Engineer: The target is DNA-directed RNA polymerase subunit alpha, possibly one domain of it: MMFAEVEMKLAQYAQWAGNPLRPLNFPGRSIYARAIPDTIDEDALPALSDEEARAVGNALLALKQHQPQSHRAIEARFFFRMADDEIGRRCGLGTRKRVHEIRQRGYAFLQGRLSV

The starting nanobody is: EVQLVESGGGLVQPGGSLRLSCAASGSISSNNAMAWYRQAPGKGRELVAGIGSLGSIIYADSVKGRFTISRDNAKNTLYLQMNSLRPEDTAVYYCAFLQIASDSNPGKYYWGQGTLVTVSS

The predicted pose of the binder on its target:
């Protein structure tokens, strides 16, 4: 809920970049449902402009440098299509709850960079 | 433009080994992640193994201990060593490069055309 806009921009960014695989955790597609608004059609997410996508990419590069743990969790979630329990096991980041906390910290960082 | 060329697929008996390669050509930034995905007939694509942009290595549970992902950064080539192959590993294997967008780079997923691996007696 608190970071729904950041999560939407990350989903839009993955789509903009040409990832043909849908994220596992979007609402209606996974038992590990995400905080994406129910009114969003995942197949019809609004396209980012090239400028908006570059802003997200720059924020992700900054996240990688300043909070590498959060970047690993967010990368695994949105680009490798992993659920939080998988991320915890396979990336060595602990429990599902711990991964959620790590991602929330990263979302706060991204929110500040993207002014959303 | 980046092109990905996969190789190393083929027919192999259960218990056998194959080594897949994915060579990337063209202009590629150093800021990327790489993965192998596979798609069995009638199923969706699934992650097999990946290397994150910070070097962390990820395996699907079904291949852990049998498959080894690696990359040669100088050659922009991704490898998948597949040992102890089983019939359920039969699939088309795809490599993927993710290039992160920035002010100097557009960012994009790149996908190969796939290489078929068949594990059968």

How does it sit?

Analyst: Against a mostly helical surface. Numbering each chain sequentially, CDR1 reaches target L61, K64 and F80, CDR2 lies along K64, R72, E75 and F80, and CDR3 covers Y13 to N19, N58 and F79. Framework residues meet target L21, F80 and R90. All structures and binding outcomes here are predicted, not measured. Each trial is compared with the reference, the best design so far.

Engineer: Would you expect G52D/L98Y/A101E to destabilise the complex?

Analyst: Yes, it is likely destabilised severely, with no reliable pose. Binder G52 grazes target E75 and F80, L98 packs against F79, and A101 against Y13 and W16. Aspartate may repel E75, and the other substitutions bring polar groups to aromatic surfaces.

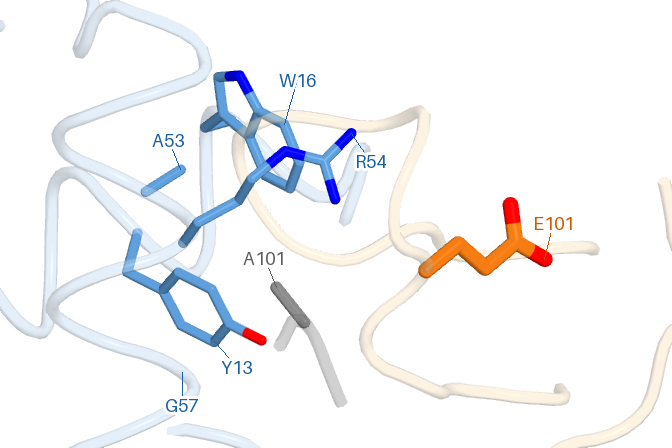
A101E overlaid on the earlier pose near target Y13 and W16, with the old side chain gray, the new orange and target residues blue. Dashes in these pictures mark polar contacts in a single prediction; the text follows the consensus of the predictions, so the two can differ.

Engineer: Would L98P/Y109R change predicted binding?

Analyst: Yes, it weakens, and the pose is uncertain. Binder Y109 lies over target A17 to N19, with a backbone hydrogen bond to A17. Arginine removes that flat ring, while proline may distort CDR3 where L98 meets target F79.

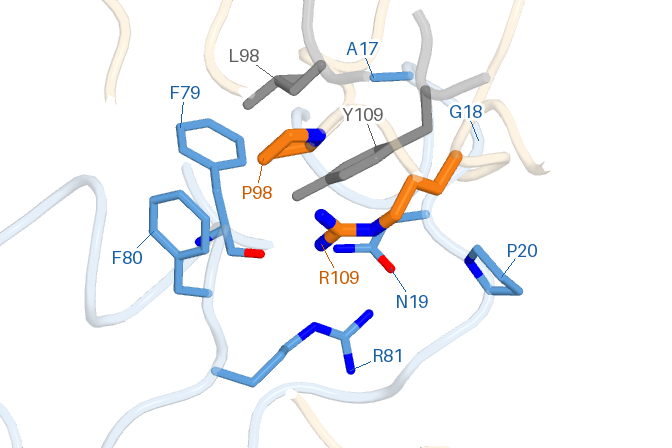
L98P/Y109R overlaid on the earlier pose near target A17, G18 and F79.

Engineer: Judge S56G/I58L/S102R: does predicted binding drop?

Analyst: Yes, it drops, leaving no dependable pose. Binder I58 fits against target F80, M82 and C91, where leucine's different branching may fit less well. S56 only brushes target R72, and S102 brushes R54, which could repel an incoming arginine.

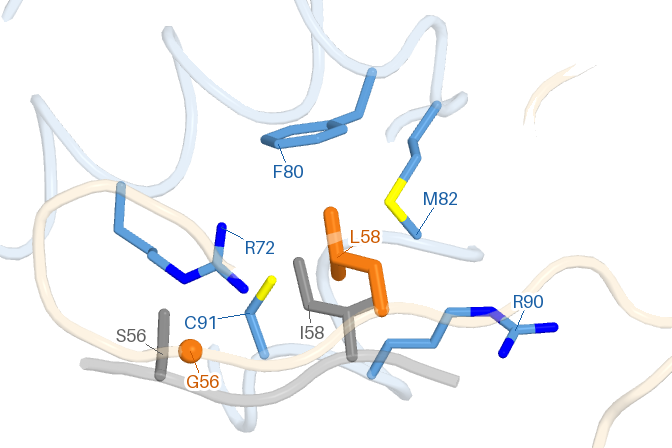
S56G and I58L near target R72, F80, M82 and C91.

Engineer: Is I51L/L54W/Y109V a poorer binder in the predictions?

Analyst: Yes, poorer, and it cannot be placed confidently. Tryptophan may be too bulky where binder L54 rests on target K64, P68 and R72, and valine would cover less of A17 and G18 than Y109 does. Binder I51 has little contact to lose.

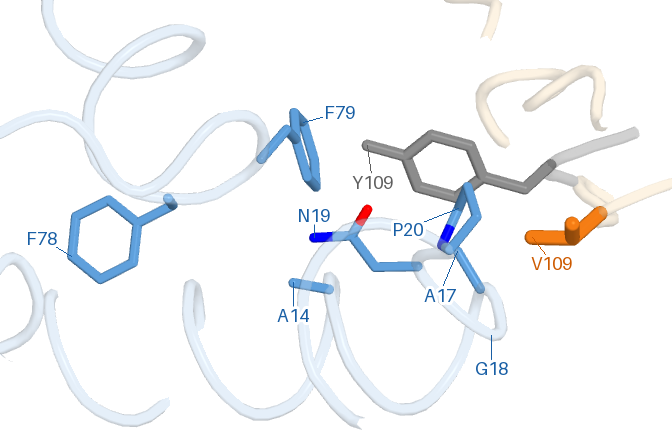
Y109V beside target A17, G18 and N19.

Engineer: Does N31W/D103Q/K108M reduce predicted binding?

Analyst: Yes, sharply, with no settled pose. Binder N31 hydrogen-bonds to target K64 and D103 to N58, while K108 only skims A17. Disturbing those polar pairings could explain it, though the effects cannot be separated.

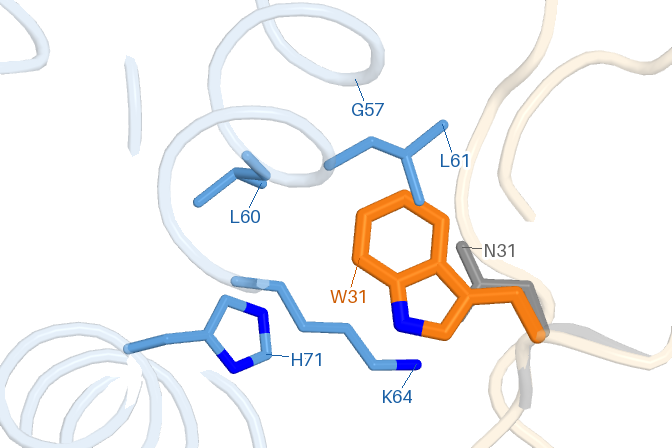
N31W overlaid on the earlier pose near target L61 and K64.

Engineer: Can I order G52W/L54R/D103L without expecting to lose binding?

Analyst: No, binding likely falls steeply, and the pose is unresolved. Binder R54 would bring positive charge beside target K64 and R72, and leucine loses D103's side-chain hydrogen bond to N58. Tryptophan may also overfill the space beside target E75 and F80.

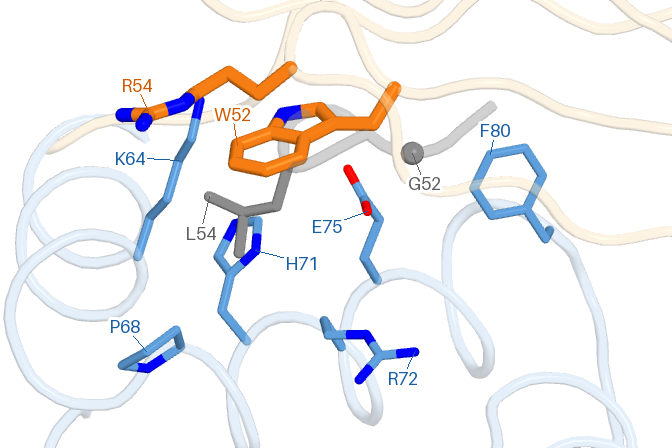
G52W/L54R overlaid on the earlier pose near target K64, R72, E75 and F80.

Engineer: Would you expect A33M/G50V to destabilise the complex?

Analyst: Yes, it is likely destabilised, with no trustworthy pose. Binder A33 packs against target F80 and G50 just reaches it, so larger side chains may crowd that ring.

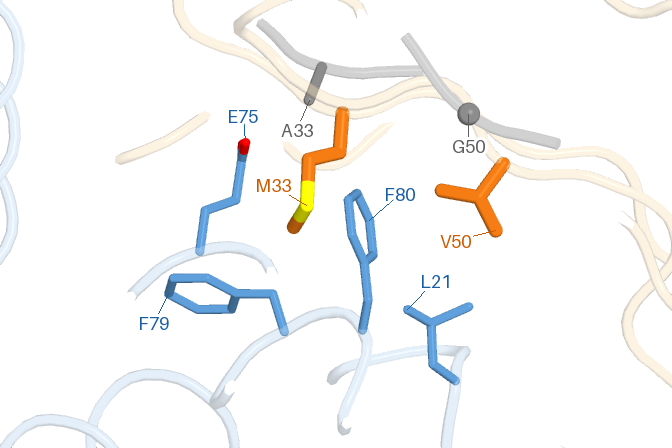
A33M/G50V around target F80.

Engineer: Would G52F/L98F bind any differently in the model?

Analyst: Yes, more strongly, and it becomes the reference. Where glycine hardly made contact, binder F52 packs against target R72, E75, A76, F80 and C91. F98 keeps target F79 and adds Y13 and A17. Both rings plausibly fill empty space, outweighing the loss of binder D103's backbone hydrogen bond to N58, but neither is isolated.

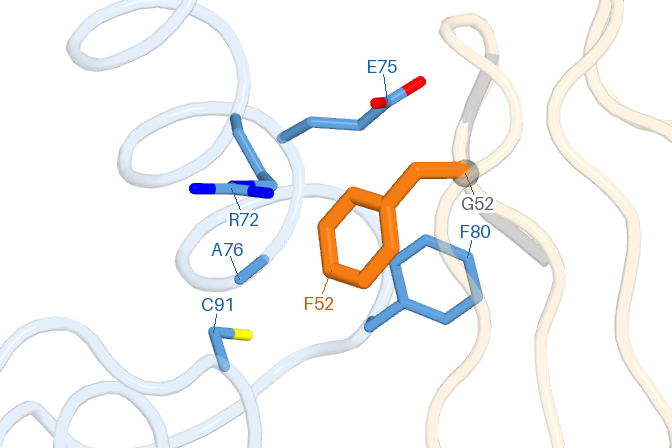
G52F among target R72, E75, A76, F80 and C91.

Engineer: Judge S56D: does predicted binding drop?

Analyst: No, it holds about steady, so the reference stays. Binder D56 turns a glancing contact with target R72 into packing and a salt bridge, and Y109 gains packing on F79. The cost of taking charges out of water may offset the bridge.

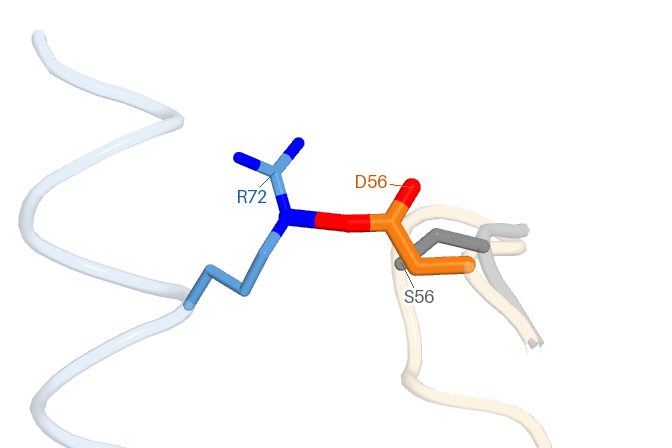
S56D beside target R72.

Engineer: Is F52I/Y59S/F98P predicted to be a poorer binder?

Analyst: Yes, far poorer, without a credible pose. It removes both new binder rings, probably undoing their packing around target F79 and F80. Binder Y59 only grazes target R90 in the reference.

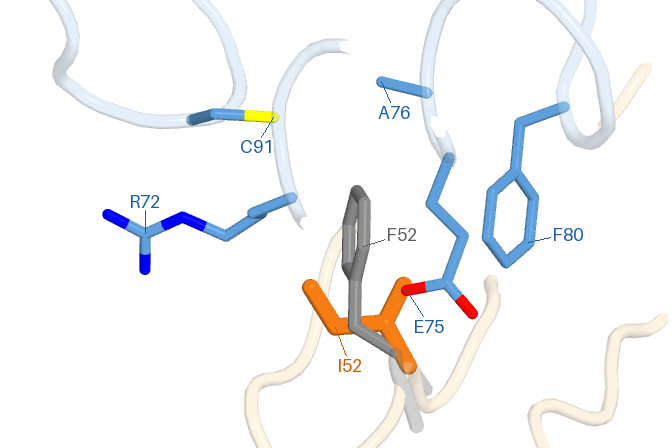
F52I overlaid on the earlier pose near target R72, A76 and F80.

Engineer: Does A35F/Y109D reduce predicted binding?

Analyst: Yes, greatly, and no clear pose emerges. Aspartate puts charge where binder Y109 covers target A17 and G18 and hydrogen-bonds to F79's backbone. Binder A35 just reaches target F80, but may lack room for a ring.

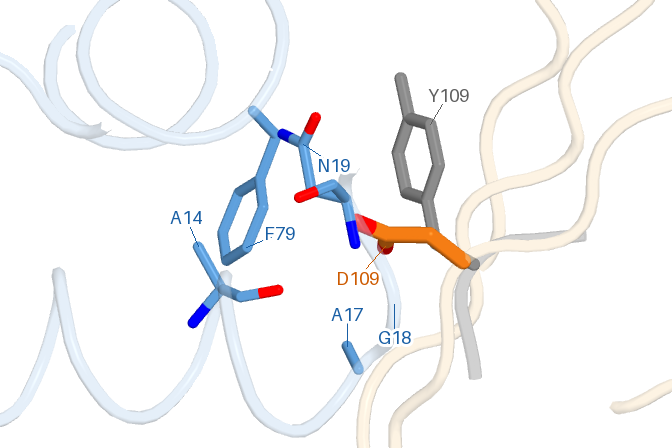
Y109D overlaid on the earlier pose near target A17, G18 and F79.

Engineer: Can I order F52Y/F98L/P106V without expecting to lose binding?

Analyst: No, binding likely drops heavily, and the pose is unreliable. Binder Y52 adds a hydroxyl that the site by target A76 and C91 may not accommodate, and L98 gives up the ring reaching Y13 and A17. Binder P106 has no steady contact but may shape CDR3.

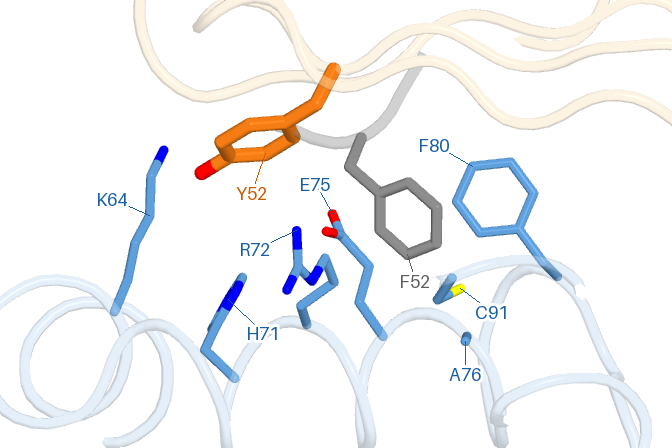
F52Y overlaid on the earlier pose near target E75, A76, F80 and C91.

Engineer: Would you expect S56D/K108Y/Y109F to destabilise the complex?

Analyst: No, it is likely stabilised, and this becomes the reference. Binder D56 bridges to target R72, and Y108 packs on W16, which lysine only skimmed. F109 trades the hydrogen bond to F79 for packing on A14 and F79, keeping its backbone bond to A17. Binder D103 regains its backbone bond to N58 and Y37 bonds to F80's backbone, while some contacts with target Y13, P20 and L21 go. Since S56D alone changes little, the aromatic pair probably contributes.

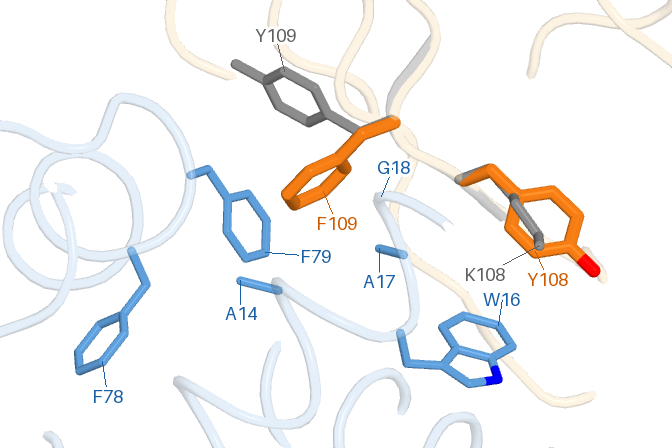
K108Y/Y109F near target A14, W16, A17 and F79, with the old binder overlaid on the new pose.

Engineer: Would L54I change predicted binding?

Analyst: Yes, it strengthens, making this the reference. Binder I54 keeps target K64 and P68 and recovers R72, which leucine no longer packs against. Binder S53 gains a backbone hydrogen bond to K64, A33 packs on E75, and I58 on F80. Isoleucine's branching may seat CDR2 more snugly.

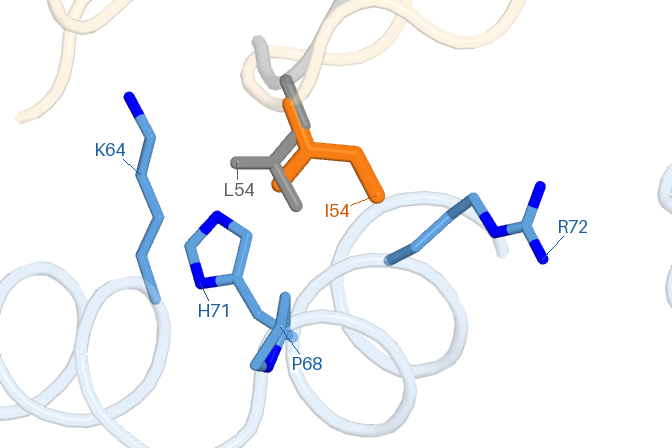
L54I against target K64, P68 and R72.

Engineer: Judge I51L/G107F/Y108I: does predicted binding drop?

Analyst: Yes, it drops a long way, with no convincing pose. Isoleucine removes binder Y108's ring from target W16 and A17, and replacing G107 may strain the loop. Binder I51 makes only marginal contact with target F80.

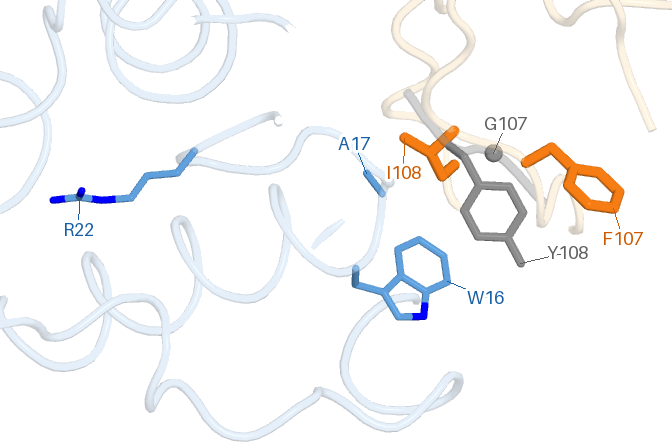
G107F/Y108I near target W16 and A17.

Engineer: Is S53L/D103Y a poorer binder in the predictions?

Analyst: Yes, much poorer, and its placement is uncertain. Binder S53 hydrogen-bonds to target H71 and E75 through its hydroxyl, which leucine lacks. Tyrosine is probably too long to reproduce D103's pairing with target N58.

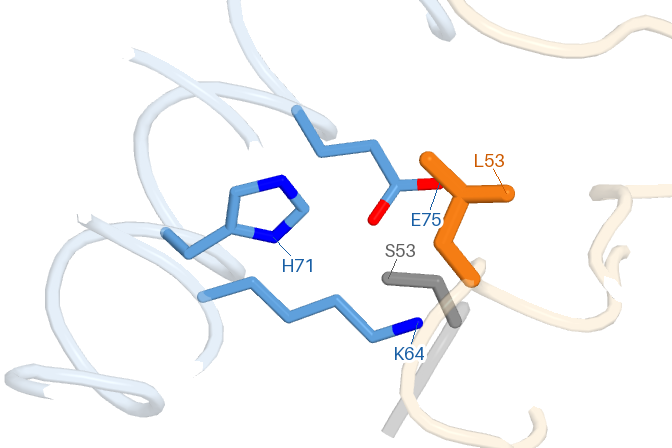
S53L near target K64, H71 and E75.

Engineer: Does I54N reduce predicted binding?

Analyst: Yes, drastically, and the pose shifts. Binder N54 loses target P68 and scarcely reaches K64 and R72, while A33 leaves E75 and I58 leaves F80. This lone substitution suggests the site needs nonpolar packing against the proline and the carbon chains of those charged residues.

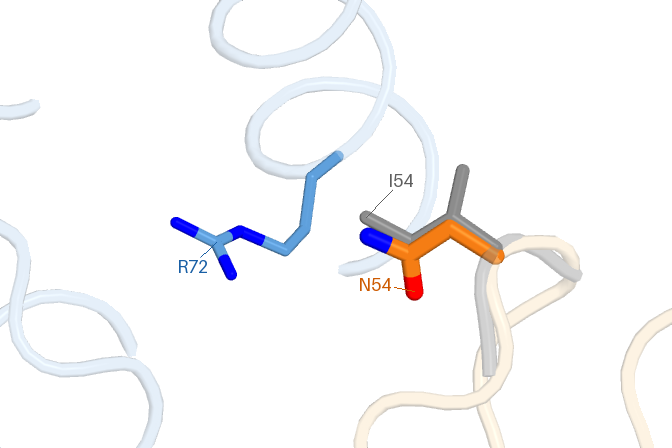
I54N near target R72, with the old binder overlaid on the new pose.

Engineer: Can I order I100P/Y108R without expecting to lose binding?

Analyst: No, binding likely falls a great deal. Binder P100 keeps target L61 but loses G57 and F79, and R108 only grazes W16 and A17. Binder A33 and I54 shed contacts too. New links from binder N31 to K64 and D61 to R90 apparently cannot repay the lost packing.

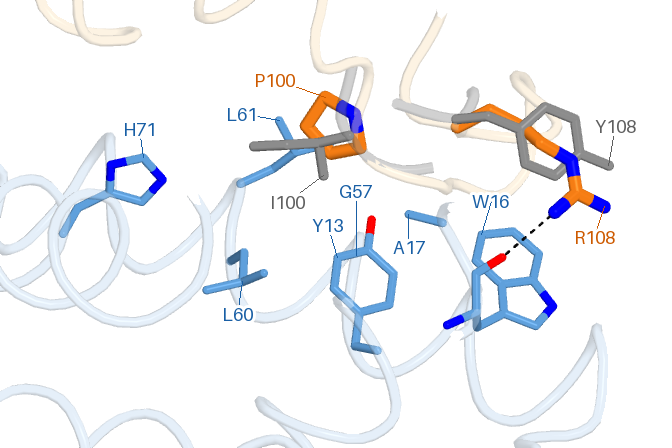
I100P/Y108R near target W16, A17, G57 and L61.

Engineer: Which design comes out best?

Analyst: G52F/L54I/S56D/L98F/K108Y/Y109F, predicted to bind far better than the start, with a confidently modelled interface: EVQLVESGGGLVQPGGSLRLSCAASGSISSNNAMAWYRQAPGKGRELVAGIFSIGDIIYADSVKGRFTISRDNAKNTLYLQMNSLRPEDTAVYYCAFFQIASDSNPGYFYWGQGTLVTVSS

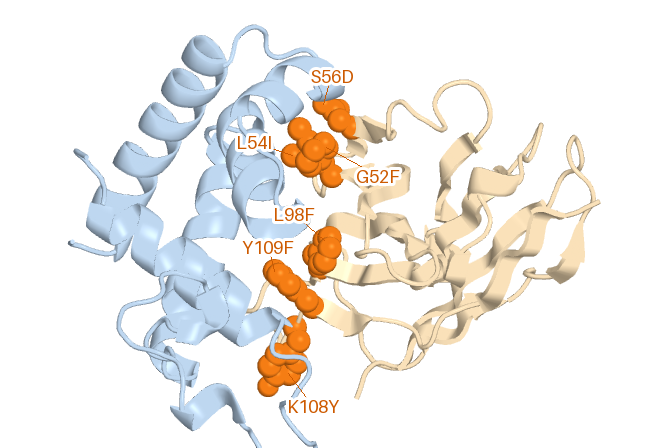
The final complex, target pale blue and binder pale orange, with side chains that differ from the start as orange spheres.

Engineer: What does this target want from a binder?

Analyst: The predictions favor close nonpolar packing, bordered by hydrogen bonds. Binder F52, I58, F98 and I100 surround target F79 and F80, isoleucine at 54 fits K64, P68 and R72, and rings at 108 and 109 cover W16 to G18. The favored design keeps short polar residues at binder 31, 53 and 103, facing target K64, E75 and N58 respectively. D56 pairs with target R72 but adds little alone.

The predictions argue against asparagine at binder 54 most directly. Other warnings are less certain because they come from combined substitutions: bulk at 33, 35 and 50, proline at 98 or 100, charge at 101 or 109, and departures from phenylalanine at 52, even to another aromatic.